Researcher: The target is an acyl carrier protein from Actinomycetes: MATENTEPDKADTGPGTDPPPRPPQSHEEKVIAGIWAELLGVPDPPADVSFFQLGGYSLSLMRVGARLQEHFGLVVPIPDLFENVTVEAQAALVEKLFDQQLTELGE

The starting nanobody is: QVKLEESGGGSVQAGGSLRLSCAASGHLSNPLYYGWFRQVPGKEREGVARITIGSGLTWYADSVRDRFTISQDNAKNTVYLQMNSLKLEDTAIYYCTLVQVREDNPYSSKAVWGQGTQVTVSS

Modeller: All structures and outcomes here are computed, so stronger or weaker binding describes the quality of a predicted interface, with no experiment behind it.

Researcher: Numbering sequentially along each chain, the first round is G54K in the binder's CDR2. What happens?

Modeller: Predicted binding is much stronger. Gly54 only grazes target Glu70, whereas lysine lies against it and forms a salt bridge. Its reach and positive charge probably explain the gain. This design becomes the template, the running best on which mutations are made.

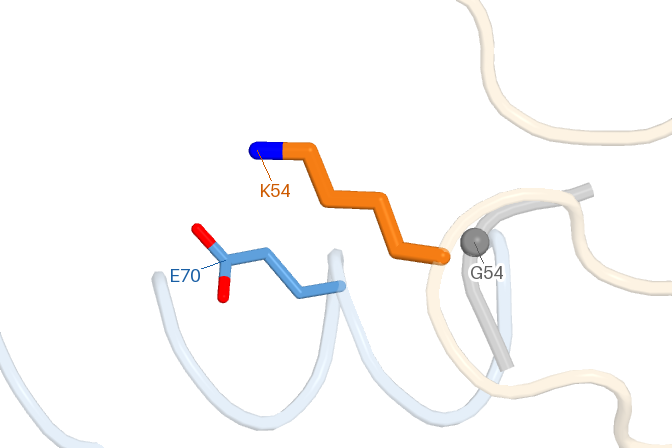
G54K beside target Glu70, with the old side chain gray, the new one orange and the target blue. Here and below, any dashes link polar atoms that lie close in one sampled model; only those that persist from model to model count as bonds in the text.

Researcher: What about Y33G in CDR1?

Modeller: It ranks far below the template. Tyr33 rests on target Leu105, and with glycine no reliable pose emerges. Removing the ring likely costs hydrophobic contact and may loosen the loop.

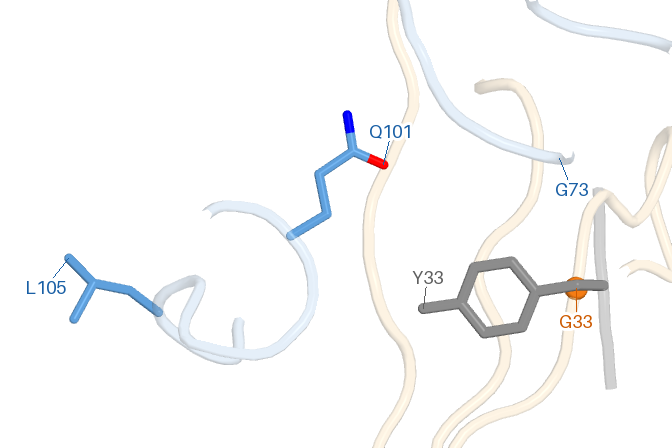
Y33G with target Gly73, Gln101 and Leu105.

Researcher: And reversing a CDR2 charge with R50E?

Modeller: That is predicted to be very damaging. Arg50 hydrogen-bonds to the backbone of target Phe72 and leans on target Phe98. Glutamate cannot donate such a bond. The nanobody adopts a different pose, where Glu50 contacts target Tyr57 and hydrogen-bonds to target Ser58.

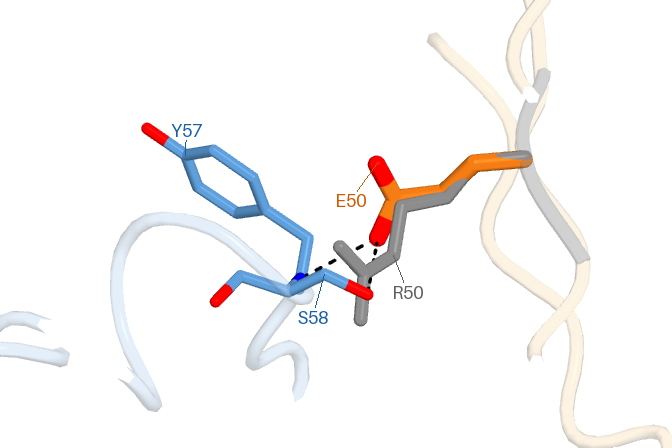
R50E with target Tyr57 and Ser58, the old binder laid onto the new pose.

Researcher: How does R50H compare with the template?

Modeller: It ranks far lower, and its placement is uncertain. Histidine can donate a hydrogen bond, but is probably too short to reproduce arginine's contacts with target Phe72 and Phe98.

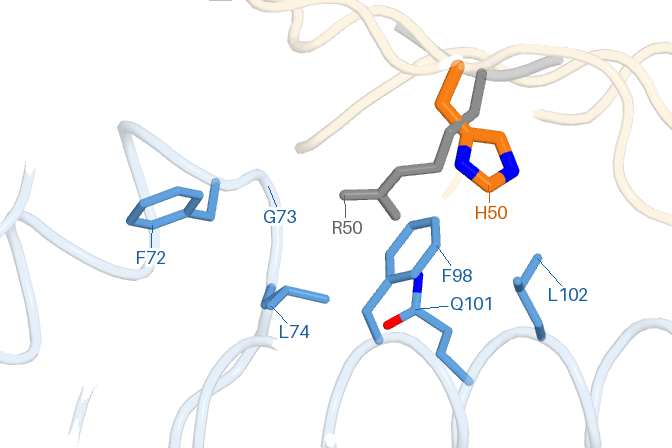
R50H with target residues including Phe72, Phe98 and Gln101.

Researcher: Next is L57I, also in CDR2.

Modeller: Predicted binding is much weaker. Leu57 sits against target Phe72, while isoleucine meets target His71 instead. Binder Thr52 also loses its hydrogen bond to the target's Phe72 backbone and its contact with target Gly73. Branching nearer the backbone may disturb how the loop sits.

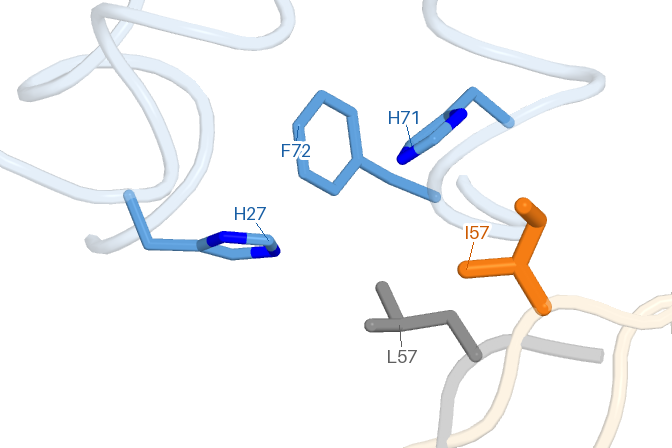
L57I with target His27, His71 and Phe72.

Researcher: What does S108T do in CDR3?

Modeller: It is expected to give a much weaker binder. Ser108 just brushes target Val75, and threonine leaves no dependable pose. So faint a contact does not explain the drop.

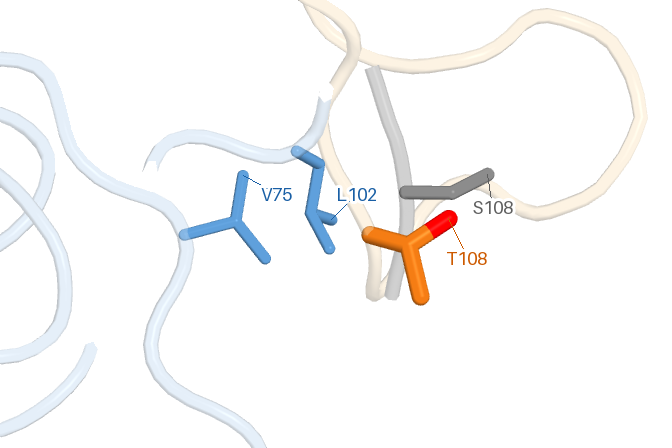
S108T with target Val75 and Leu102.

Researcher: And S108G?

Modeller: It is predicted to be tolerated, ranking about level with the template. Glycine skims target Val75 as serine does, suggesting the hydroxyl adds little. The template keeps Ser108.

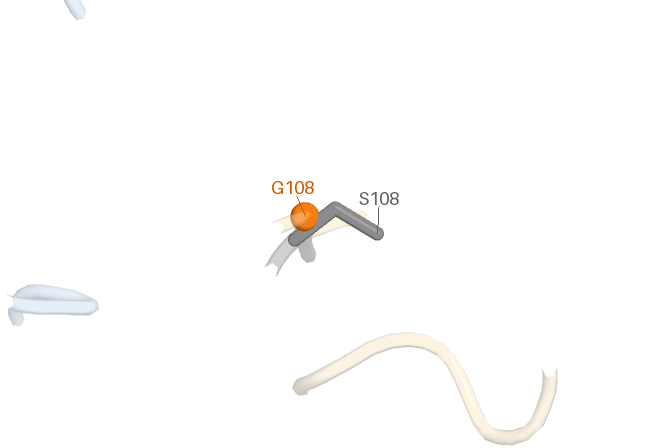
S108G, with no target residue close enough to draw.

Researcher: Back in CDR2, how does K54H fare?

Modeller: It ranks far lower. Lys54 has its salt bridge to target Glu70, but the histidine variant cannot be placed with confidence. Shorter and mostly uncharged, histidine is probably a poor partner for that carboxylate.

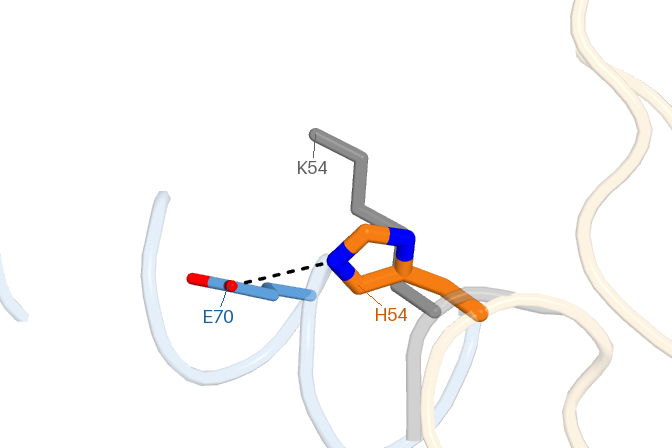
K54H with target Glu70.

Researcher: What about Y107K in CDR3?

Modeller: Predicted binding weakens sharply. Tyr107 lies against target Ile78, whereas lysine only grazes target Val75. Binder Thr52 gains contact with target His71, but that apparently cannot replace a ring covering a hydrophobic side chain.

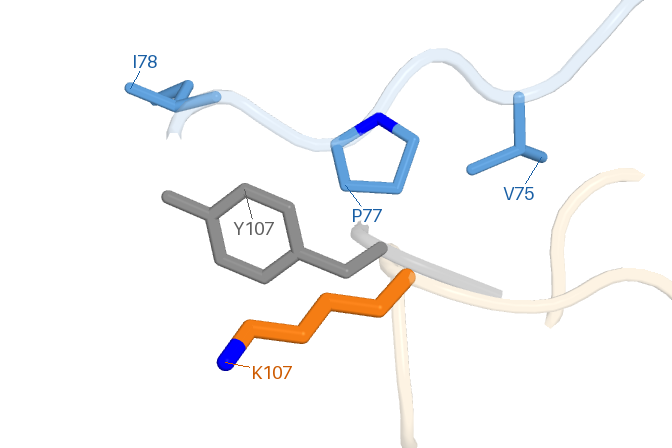
Y107K with target Val75, Pro77 and Ile78.

Researcher: And R50Y in CDR2?

Modeller: This is predicted to be very damaging, and no convincing pose appears. All three replacements for Arg50 rank far lower, which suggests that reaching target Phe72 and Phe98 takes arginine's long, flexible chain and hydrogen-donating tip.

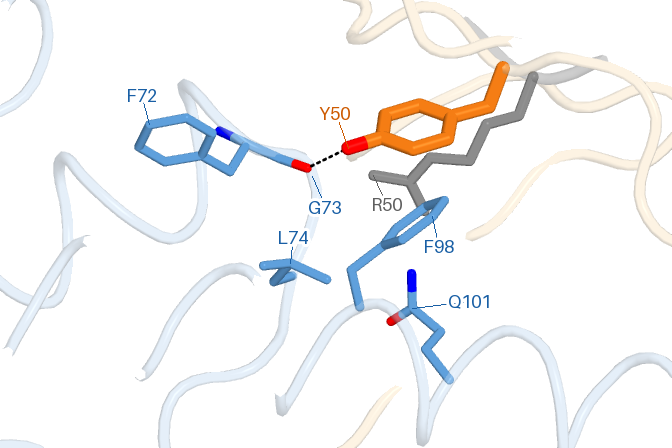
R50Y with target residues including Phe72, Phe98 and Gln101.

Researcher: What comes of T52V in the same loop?

Modeller: It ranks higher and joins Lys54 in the template. Valine gives up threonine's hydrogen bond to the target's Phe72 backbone but stays against target Phe72 and Gly73. The two side chains are nearly the same shape, so nonpolar fit seems to matter more here than that bond.

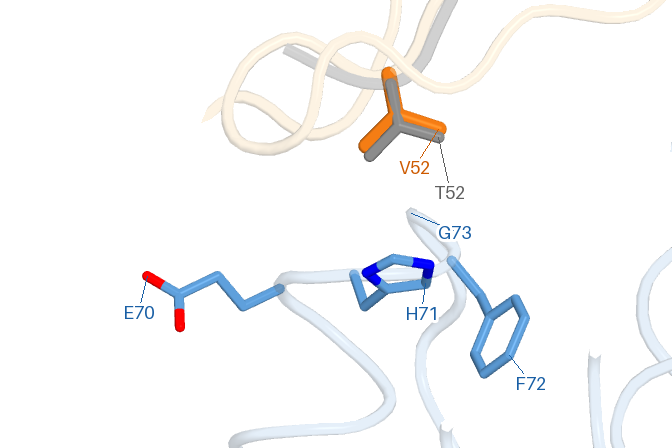
T52V with target Glu70, His71, Phe72 and Gly73.

Researcher: The next round is Y33K in CDR1.

Modeller: A much weaker binder is expected. In this template, Tyr33 hydrogen-bonds to target Gln101 and rests against it and target Leu105. Lysine bonds to the backbone of target Gly73 instead. Binder Arg50 loses its bond to target Phe72, and binder Phe37 and Trp59 come off target Gly106 and Leu102, respectively. Together with Y33G, this suggests the ring helps seat the wider interface.

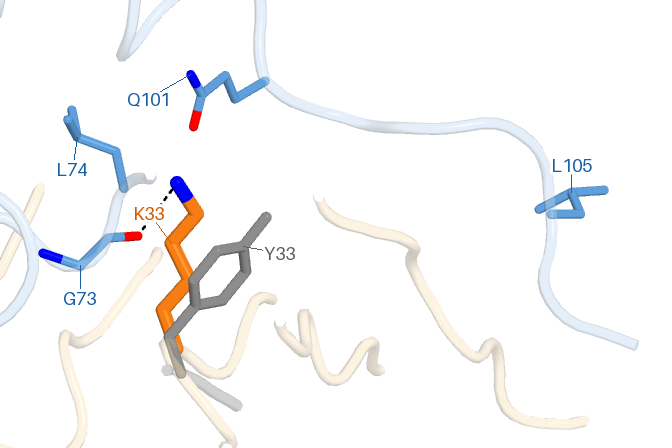
Y33K with target Gly73, Leu74, Gln101 and Leu105.

Researcher: How does V101F in CDR3 do?

Modeller: It ranks far lower. Binder Val101 scarcely reaches target Gln69 and Val75, while phenylalanine settles against Val75. That added contact does not explain the loss, though the bulky ring might strain the loop.

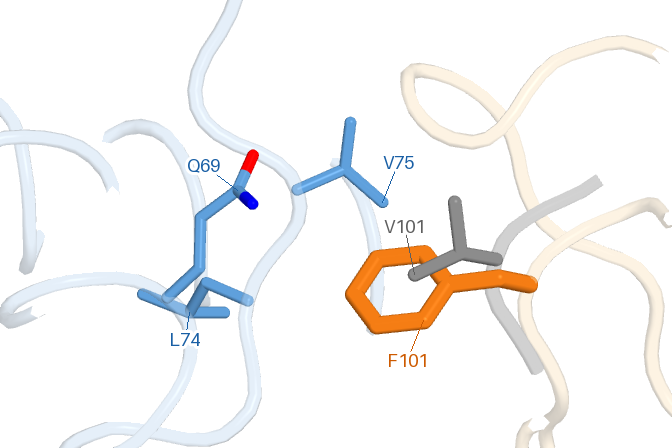
V101F with target Gln69, Leu74 and Val75.

Researcher: And A111I, further along CDR3?

Modeller: Predicted binding is much weaker. Isoleucine presses on target Leu105, which alanine only brushes, but the binder's framework residue Phe37 loses contact with target Gly106. The extra bulk may hold that target helix away from the framework.

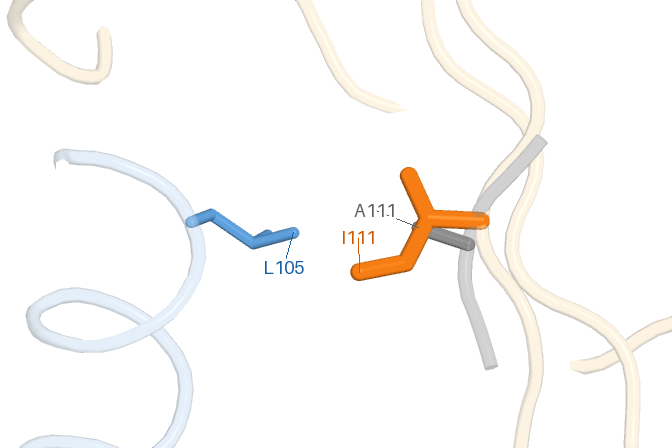
A111I with target Leu105.

Researcher: What about L57E in CDR2?

Modeller: It is predicted to be advantageous, and Glu57 enters the template. Leucine's contact with target Phe72 gives way to packing and hydrogen bonds with target His27 and His71. Isoleucine also meets His71, but its side chain cannot hydrogen-bond, so the gain plausibly comes from pairing a carboxylate with the histidines.

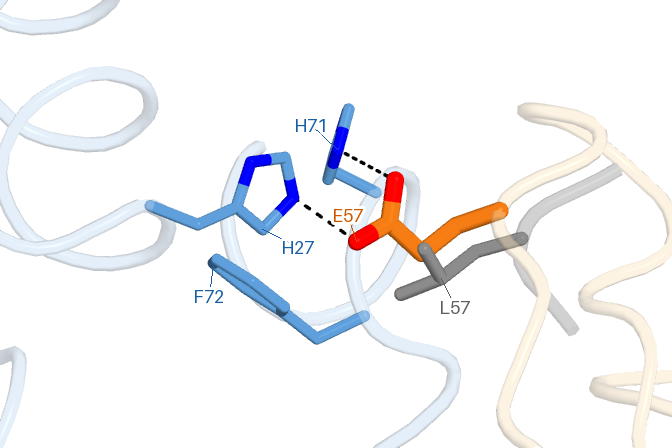
L57E with target His27, His71 and Phe72.

Researcher: How does the CDR3 mutation S108G behave on this template?

Modeller: Predicted binding is essentially unchanged. Either residue makes only glancing contact with target Val75, and Ser108 stays.

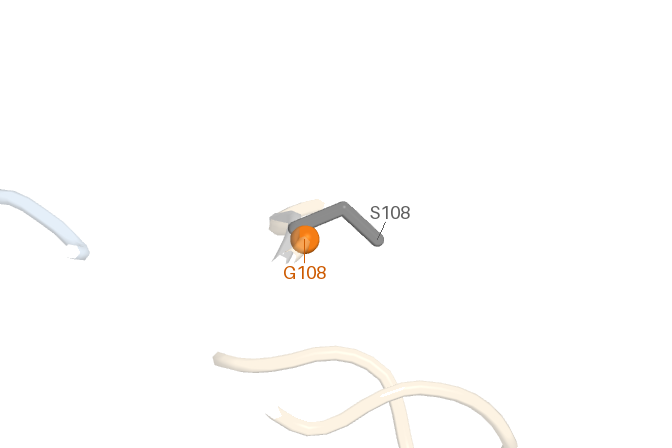
S108G, with no target residue near enough to show.

Researcher: And N105D, also in CDR3?

Modeller: It ranks about the same. Neither binder Asn105 nor the aspartate keeps a lasting contact with the target, so the new charge probably has little to act on. The template is unchanged.

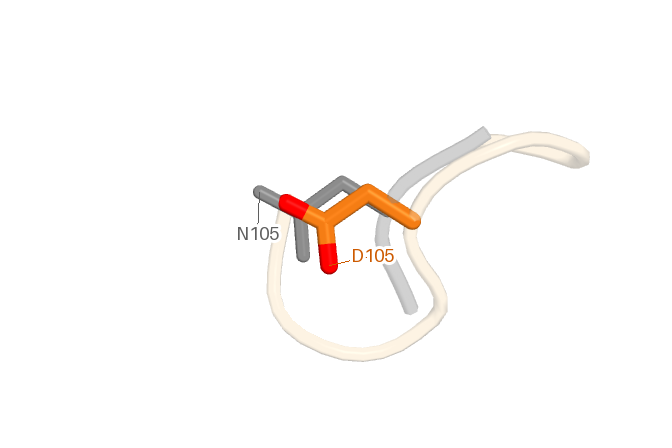
N105D, with no target residue within drawing range.

Researcher: Which design is best overall?

Modeller: The one carrying G54K, T52V and L57E, which ranks far above the start and has a confidently predicted interface: QVKLEESGGGSVQAGGSLRLSCAASGHLSNPLYYGWFRQVPGKEREGVARIVIKSGETWYADSVRDRFTISQDNAKNTVYLQMNSLKLEDTAIYYCTLVQVREDNPYSSKAVWGQGTQVTVSS

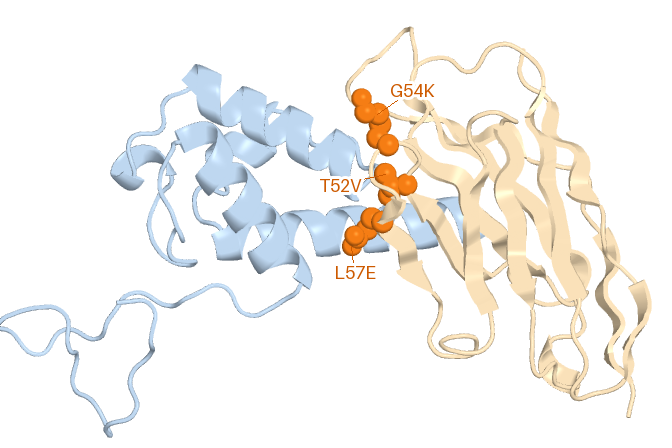
The final complex, target pale blue and binder pale orange, with the G54K, T52V and L57E side chains as orange spheres.

Researcher: So what does this target want from a binder?

Modeller: The predictions favor a CDR2 matched to the target's stretch from Glu70 to Gly73. That means arginine at position 50 to bond to the target's Phe72 backbone, a compact nonpolar valine at 52, and a carboxylate at 57 for target His27 and His71, with binder Ser55 bonding to the His71 backbone. Position 54 favors a long, positive side chain beside target Glu70, although the final model shows packing there without the earlier salt bridge.

They also favor aromatic cover for the target's hydrophobic surface. Binder Tyr33, Phe37, Trp59 and Trp113 line the target helix bearing Phe98, Leu102 and Leu105, and binder Tyr107 covers target Ile78. Of these, only the tyrosines are probed by mutation.

In the binder, the predictions argue against replacing Arg50, Lys54, Tyr33 or Tyr107, against isoleucine at 57, and against added bulk at 101, 108 or 111, even where a larger side chain makes a new contact.